The starting design was a helical minibinder of 72 residues, directed against a spore coat protein U domain-containing protein from Photorhabdus.

Target sequence: MKGLRIWLMLPVLLLSGFNASAAYEECSLSDISIKSFKVNVVKYKWGDIDLKGAGTLLNKCNTPVGVQLKLSAYDSAGNAVLVDDFWPASINNIPPGEYDFSILSGTDGNEDMKTFKLIPISVKKWGS

Starting binder sequence: QAYETYKEAQKVYKEIKKGEFAEKTKEEKEKILKRFKDLVEKVEKEGGYIDEAELQEHKRVVRDFEEALKQQ

The predicted pose of the binder on its target:
């Protein structure tokens, strides 16, 4: 590791006053965005209903990080009828840039679901 | 029967995507992965996958996590 941020060694660290973790390169929730997503309600002939979809997120951080997403579904009156969370890359870190992922909920679908919202709710670097 | 196995594969897939999976020991993760791999293989052999994209996602998860666990 090539001497971490020289900024720690320089008088110019005064540039920083930043030792607060939010003031430098640390990845934060605001650095993750959902570029697009779609979710379909799939009703099978035997009555089960799945949610099946996909999306793309953007990791604007300069380091790989894990991302947790929340999927919410609402009925026509705007009531939440599903709230679910998942890590699209599970225990793996997502590299900087765009990342395509699946939205698979099994049989959690419901005919009342009219609209969906997908947002990042956590950022965590897995492993070391 | 094939449908029941498919539903179980979906349940384990969802478990792997939850944050609490990360908190499990290496041995626990390996057991869950082996179970998931066996379920995916059985469902595929029985022709139980309804959606090709779902089959490919399940297979990708098996490959990626086998690789990740070997490096721990």
């Amino acid at each position: 590791m090539k001497g971490l941020r020289i900024w720690l060694m320089l008088p110019v660290l005064l540039l920083s006053g930043f030792n607060a973790s939010a003031a430098y390169e640390e990845c934060s929730l605001s650095d993750i965005s959902i570029k697009s997503f779609k979710v379909n309600v799939v009703k099978y002939k035997w009555g089960d209903i799945d949610l099946k979809g996909a999306g793309t997120l953007l990791n604007k951080c300069n380091t790989p990080v894990g991302v947790q997403l929340k999927l919410s579904a609402y009925d026509s009156a705007g009531n939440a009828v599903l709230v679910d969370d998942f890590w699209p890359a599970s225990i793996n870190n997502i590299p900087p840039g765009e990342y395509d992922f699946s939205i698979l909920s099994g049989t959690d679908g419901n005919e009342d679901m009219k609209t969906f919202k997908l947002i990042p709710i956590s950022v965590k670097k897995w492993g070391s | 029967q094939a449908y029941e196995t498919y539903k179980e594969a979906q349940k384990v897939y969802k478990e792997i995507k939850k944050g609490e999976f990360a908190e499990k020991t290496k041995e626990e993760k390996e057991k869950i992965l082996k179970r998931f791999k066996d379920l995916v293989e059985k469902v595929e052999k029985e022709g139980g996958y309804i959606d090709e994209a779902e089959l490919q996602e399940h297979k990708r998860v098996v490959r990626d996590f086998e690789e990740a666990l070997k490096q721990q």

All structures and effects on binding described here were computed with a model, and none was measured.

The binder's first helix lay across strands and loops of the target. Near its beginning, Tyr3 rested on the target's Trp46 and Asp48. Farther along, the binder's Lys7, Gln10, Lys14 and Lys18 met target aspartates, and Tyr13 lay against target Leu104. The second helix reached the target's Ile91 and Trp126. A binder loop and the fourth helix completed the interface, with Ile50 against target Tyr44 and Trp46, Asp51 and Glu54 paired with target Lys52, and Glu57 and Phe65 touching the target farther down the helix.

## Design 1: arginine in place of Glu57

Glu57, in the binder's fourth helix, lay against the target's Ser102 and Leu104. Arginine in its place was computed to be unfavorable relative to the starting design. The arginine hydrogen-bonded to Ser102 and reached target Asp100 and Phe101, but it left Leu104, and binder Gln10 lost its hydrogen bond to target Asp50. The longer, oppositely charged side chain may have made its new contacts at the expense of the existing fit, and the change was set aside.

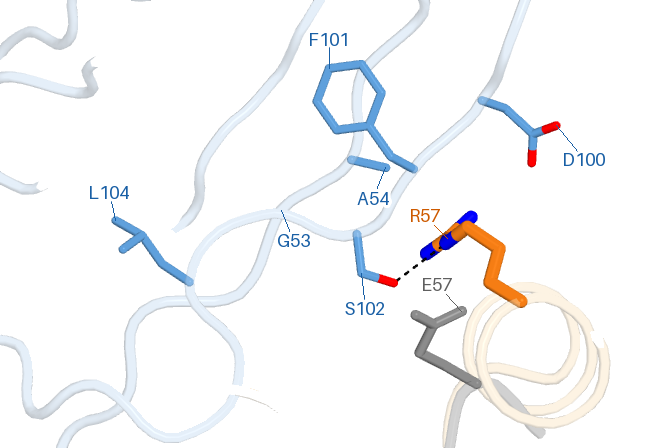
Arginine (orange) in place of the binder's Glu57 (gray), with target residues including Asp100, Phe101, Ser102 and Leu104 in blue. Dashes in these pictures mark polar contacts in a single prediction; the text follows the consensus of the predictions, so the two can differ.

## Design 2: lysine in place of Ala22

Lysine was put in place of Ala22, a second-helix residue that touched the target's Trp126. The change was predicted to be neutral and was not kept. Lysine lay against both Trp126 and target Trp87, while the binder's Lys7 and Lys14 lost their salt bridges to target Asp50 and Asp84, respectively. Gains and losses may have cancelled.

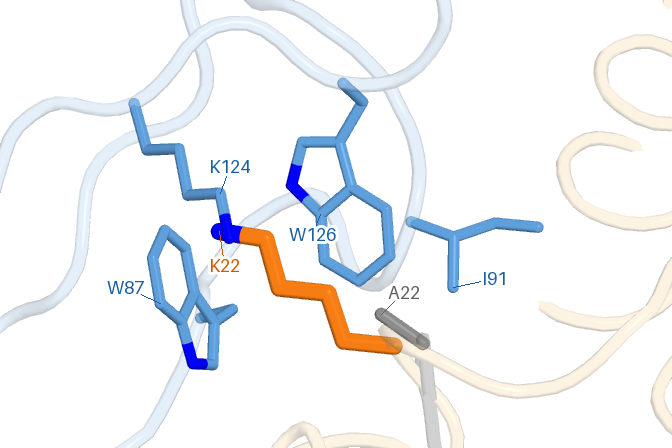
Lysine in place of the binder's Ala22, with the target's Trp87, Ile91, Lys124 and Trp126.

## Design 3: tyrosine in place of Gln10

Gln10, in the first helix, formed a hydrogen bond with the target's Asp50. Tyrosine in its place was predicted to be strongly deleterious. The new side chain lay along target Leu104, Ser105 and Gly106 and hydrogen-bonded to their backbone. However, neither it nor binder Lys7 bonded to Asp50, and binder Ile50 came away from target Tyr44 and Trp46. Accommodating the ring probably shifted the binder. The starting design remained the best so far.

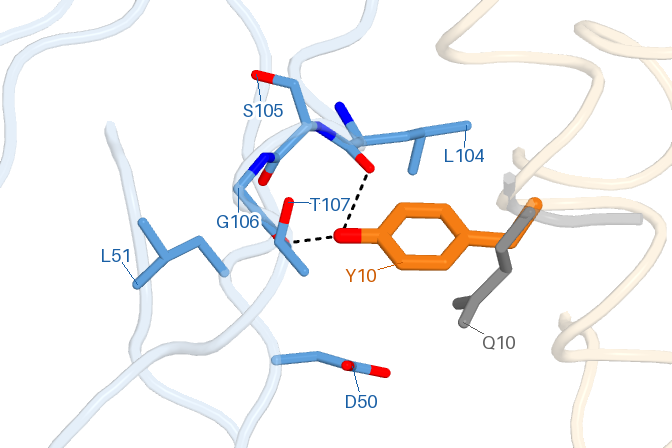
Tyrosine in place of the binder's Gln10, shown with target Asp50, Leu104, Ser105 and Gly106.

## Design 4: phenylalanine in place of Lys17

At the end of the first helix, Lys17 made a main-chain hydrogen bond with the backbone of target Trp87 and also bonded to the backbone of Pro88. Phenylalanine here was predicted to be neutral, so lysine stayed. The bond to Trp87 survived, and the ring settled against the target's Pro88, Ser90 and Leu104. This packing may only have offset the loss of the Pro88 hydrogen bond and of binder Glu57's contact with Leu104.

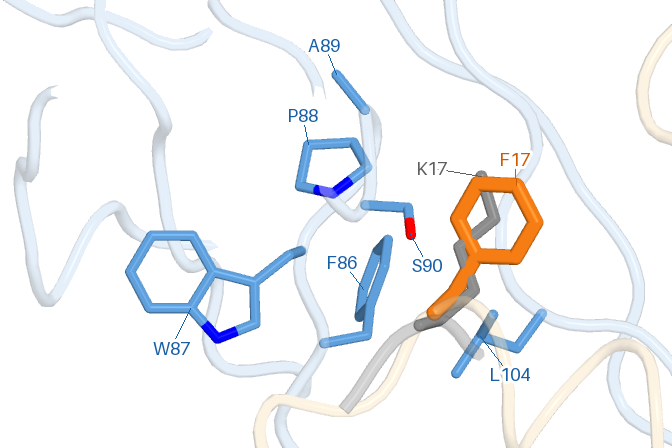
Phenylalanine in place of the binder's Lys17, with target Trp87, Pro88, Ser90 and Leu104.

## Design 5: tryptophan in place of Gly19

This design had tryptophan in place of Gly19, which sat in the second helix and only grazed the target's Trp87. The computed effect was neutral, and the change was not carried forward. Even the large indole ring made no more than glancing contact with Trp87, which suggested that the position offered little access to the target.

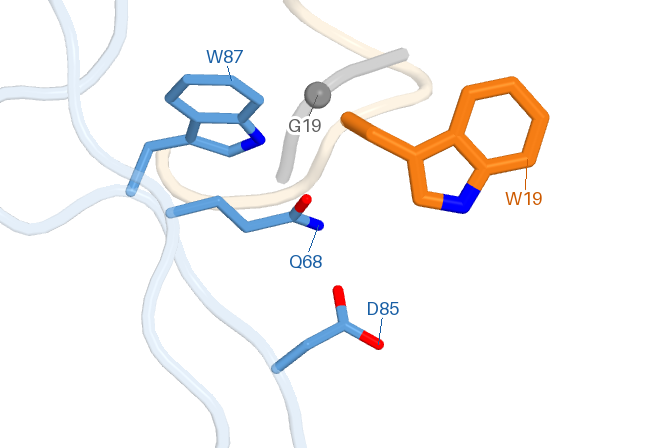
Tryptophan in place of the binder's Gly19, with the target's Gln68, Asp85 and Trp87.

## Design 6: tyrosine in place of Lys18

From the loop after the first helix, Lys18 formed salt bridges with the target's Asp84 and Asp85 and a hydrogen bond to the backbone of Asp85. Tyrosine in its place was computed to be highly unfavorable and was discarded. The binder could not be placed on the target with confidence, so its new contacts were unknown. A likely cause was the removal of a positive charge from beside the neighboring carboxylates.

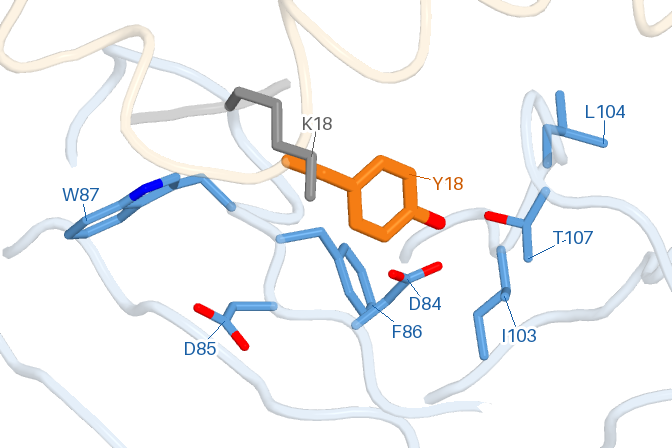
Tyrosine in place of the binder's Lys18, with target residues including Asp84, Asp85, Phe86 and Trp87.

## Design 7: methionine in place of Lys17

Methionine was next put in place of Lys17, the residue bonded to the backbone of target Trp87 and Pro88. The change was predicted to be beneficial, and this became the best design so far. Methionine kept the main-chain bond to Trp87, gave up the bond to Pro88 and rested against target Ser90. A flexible, uncharged side chain may have suited this target loop. Hydrophobicity alone seemed insufficient, since phenylalanine had brought no gain.

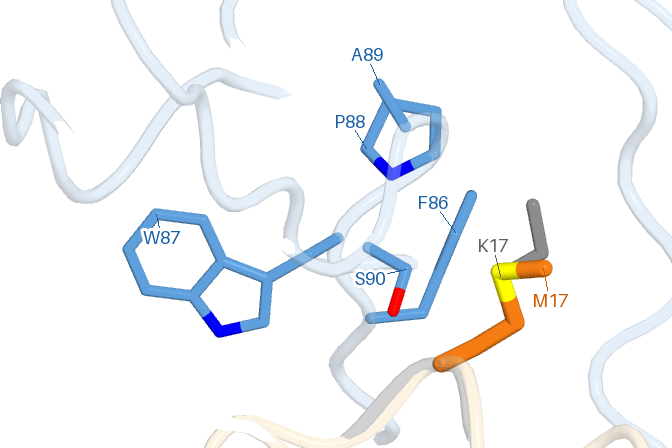
Methionine in place of the binder's Lys17, with the target segment from Phe86 to Ser90.

## Design 8: asparagine in place of Lys18

With Met17 carried forward, asparagine was put in place of Lys18, the partner of target Asp84 and Asp85. This was computed to be unfavorable, and lysine was retained. The short, neutral amide engaged neither aspartate and merely brushed target Trp87. Together with the tyrosine result, this suggested that the acidic site called for the charge and reach of lysine.

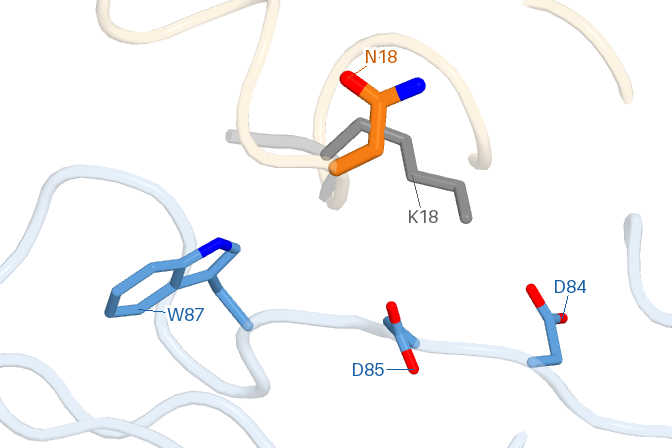
Asparagine in place of the binder's Lys18, with the target's Asp84, Asp85 and Trp87.

## Design 9: glutamine in place of Glu57

In the best design so far, Glu57 hydrogen-bonded to target Ser102 as well as lying against it and Leu104. Glutamine in its place was predicted to be strongly deleterious and was rejected. It still touched Ser102 but lost the hydrogen bond and the Leu104 contact, and binder Asp51 parted from target Lys52. Because glutamine and glutamate are nearly the same shape, the carboxylate itself probably helped to seat this helix.

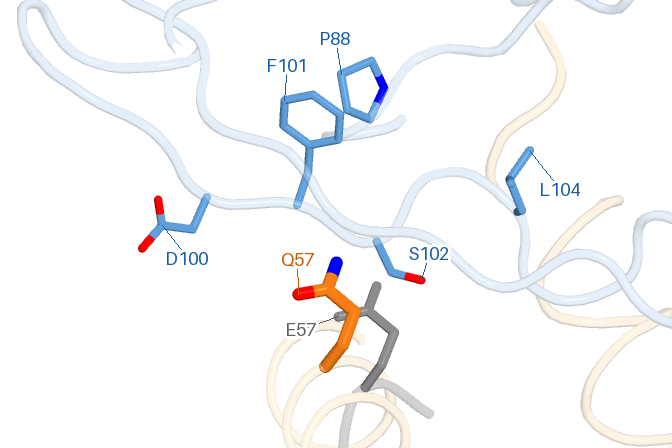
Glutamine in place of the binder's Glu57, shown with target Asp100, Phe101, Ser102 and Leu104.

## Design 10: glutamate in place of Gln10

Here glutamate stood in place of Gln10, whose amide bonded to the target's Asp50. The change was computed to be highly unfavorable and was dropped. Glutamate touched target Gly106 but brought a negative charge close to Asp50, so repulsion probably replaced the hydrogen bond. Elsewhere, binder Asp51 lost its salt bridge to target Lys52, and binder Glu57 its bond to target Ser102.

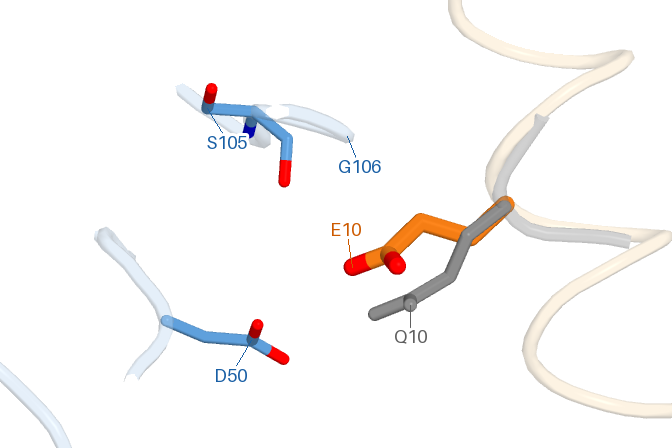
Glutamate in place of the binder's Gln10, with the target's Asp50, Ser105 and Gly106.

## Design 11: phenylalanine in place of Tyr3

The binder's Tyr3 lay against target Trp46 and Asp48 and hydrogen-bonded to them. Phenylalanine in its place, which removed only the hydroxyl, was predicted to be neutral and was not adopted. The ring stayed on Trp46, and binder Lys7 formed a salt bridge with Asp48. Either the lost hydrogen bonds contributed little or the new pairing made up for them.

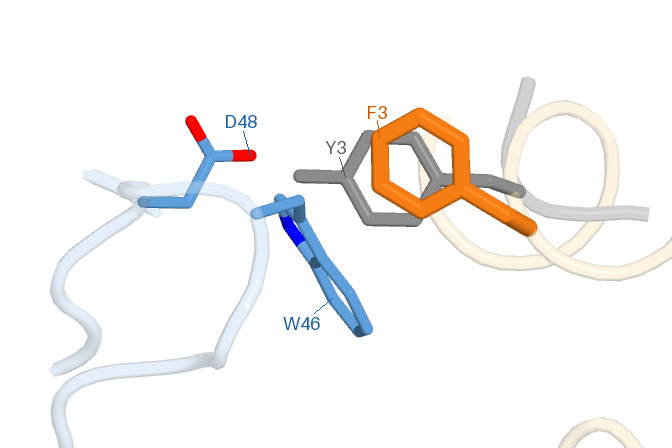
Phenylalanine in place of the binder's Tyr3, with target Trp46 and Asp48.

## Design 12: histidine in place of Glu57

Histidine was put in place of Glu57, which bonded to target Ser102 and touched Leu104. Relative to the best design so far, it was predicted to be strongly deleterious, so glutamate stayed. Like glutamine, histidine touched Ser102 without a hydrogen bond, and the bridge from binder Asp51 to target Lys52 disappeared. Arginine, glutamine and histidine had all removed both the negative charge and the Leu104 contact, and either loss could have mattered.

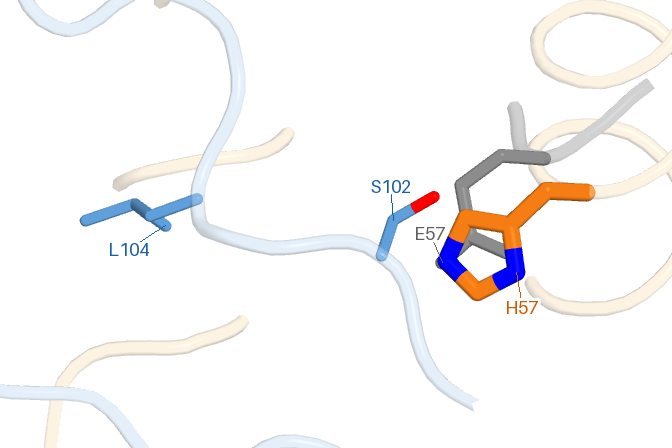
Histidine in place of the binder's Glu57, with the target's Ser102 and Leu104.

## Design 13: tryptophan in place of Tyr13

Tyr13, in the first helix, rested on the target's Leu104. Tryptophan in its place was computed to be highly unfavorable and was not kept. It also rested on Leu104, but binder Glu57 lost its contact with that residue and its bond to target Ser102, and binder Asp51 separated from target Lys52. The larger ring may have crowded a surface that the first and fourth helices shared.

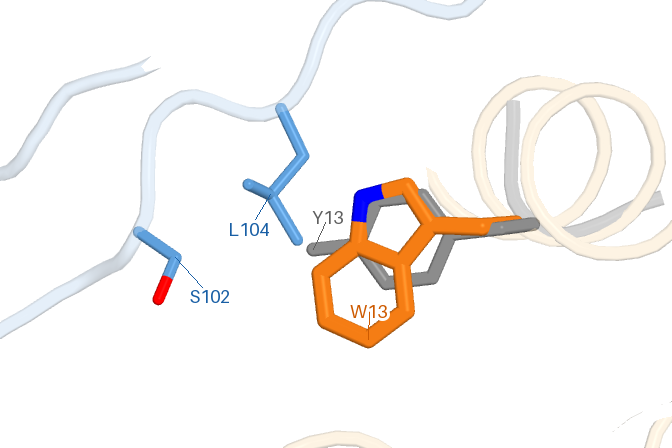
Tryptophan in place of the binder's Tyr13, with target Ser102 and Leu104.

## Design 14: methionine in place of Phe65

In the best design so far, Phe65 of the fourth helix lay against the target's loop residues Ser90 and Ile91. Methionine in its place was computed to be favorable and was carried forward with Met17. It kept those contacts, and binder Ala68 now reached Ile91, although binder Lys7 lost its bridge to target Asp50. The slimmer, more flexible side chain may have let the helix settle closer to the loop.

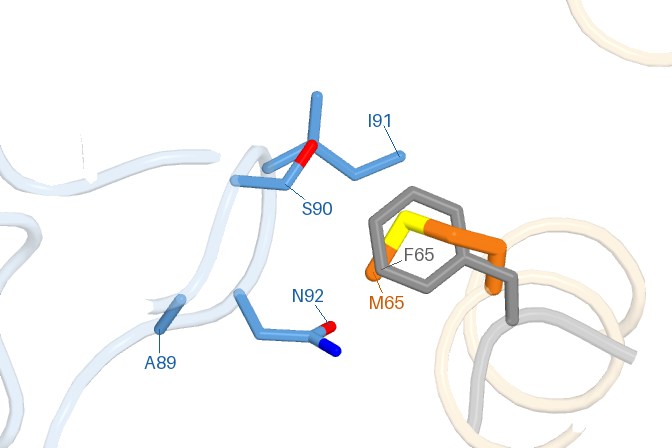
Methionine in place of the binder's Phe65, with the target's Ala89, Ser90, Ile91 and Asn92.

## Design 15: histidine in place of Gln10

The binder's Gln10 now touched target Gly106 in addition to bonding with Asp50. Histidine in its place was predicted to be deleterious, and glutamine remained. The imidazole preserved the hydrogen bond and lay against Asp50 and target Leu104, but the binder lost a hydrogen bond to target Asp48 and salt bridges from Lys14 to target Asp84 and from Asp51 to target Lys52. As with tyrosine, a rigid ring here seemed to disturb the wider interface.

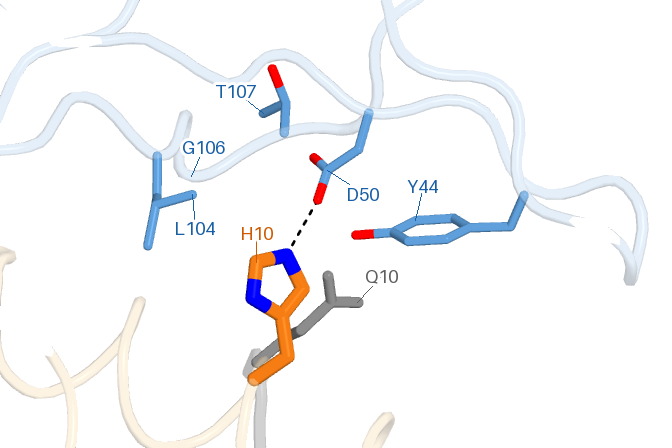
Histidine in place of the binder's Gln10, with target residues including Asp50, Leu104 and Gly106.

## Design 16: isoleucine in place of Tyr6

Isoleucine was put in place of Tyr6, a first-helix residue that hydrogen-bonded to target Lys52 in the best design so far. The predicted effect was neutral, and tyrosine was kept. Isoleucine made no lasting contact with the target, while binder Lys7 regained its bridge to target Asp50. The tyrosine's bond was apparently dispensable or readily compensated.

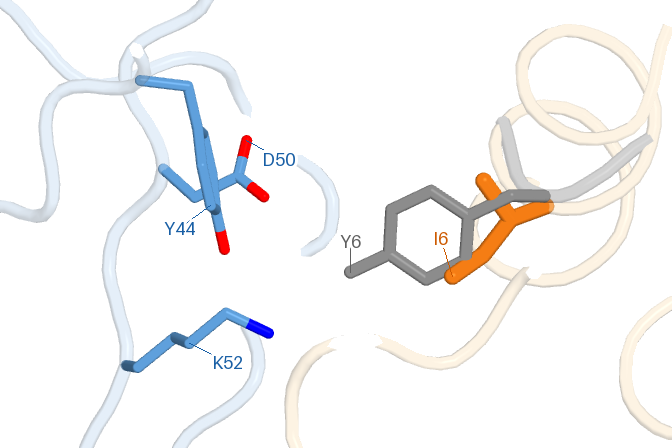
Isoleucine in place of the binder's Tyr6, with the target's Tyr44, Asp50 and Lys52.

## The final design and what the target favored

The best design overall had methionine in place of both Lys17 and Phe65. It was computed to be far more favorable than the starting design, and its interface was predicted with confidence.

Final binder sequence: QAYETYKEAQKVYKEIMKGEFAEKTKEEKEKILKRFKDLVEKVEKEGGYIDEAELQEHKRVVRDMEEALKQQ

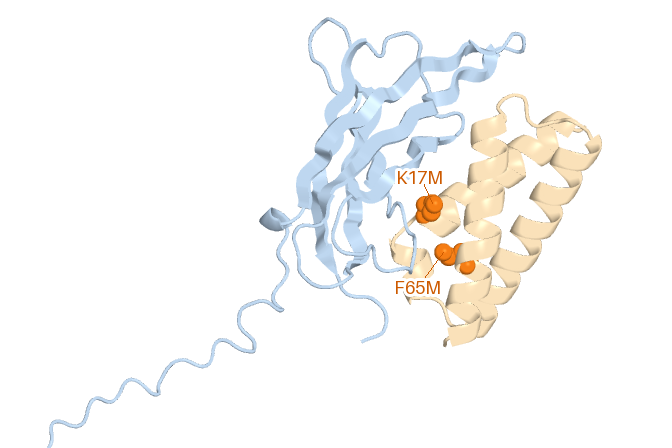
The whole final complex, with the target in pale blue, the binder in pale orange, and the binder's Met17 and Met65 side chains as orange spheres.

The predictions favored a binder that kept Gln10, Tyr13, Lys18 and Glu57, the positions that appeared to carry the interface. They supplied, in turn, a neutral amide for the target's Asp50, a moderately sized aromatic ring for Leu104, a long cation for Asp84 and Asp85, and a carboxylate beside Ser102 and Leu104. Against the target loop from Trp87 to Ile91, flexible, nonpolar methionine was favored over phenylalanine at binder positions 17 and 65. Binder positions 3, 6, 19 and 22 each tolerated the change tried there without benefit.

The predictions argued against a negative charge or a ring at binder position 10, a bulkier ring at 13, and loss of the original charge at 18 or 57. New local contacts often brought no predicted gain when established ones were lost elsewhere.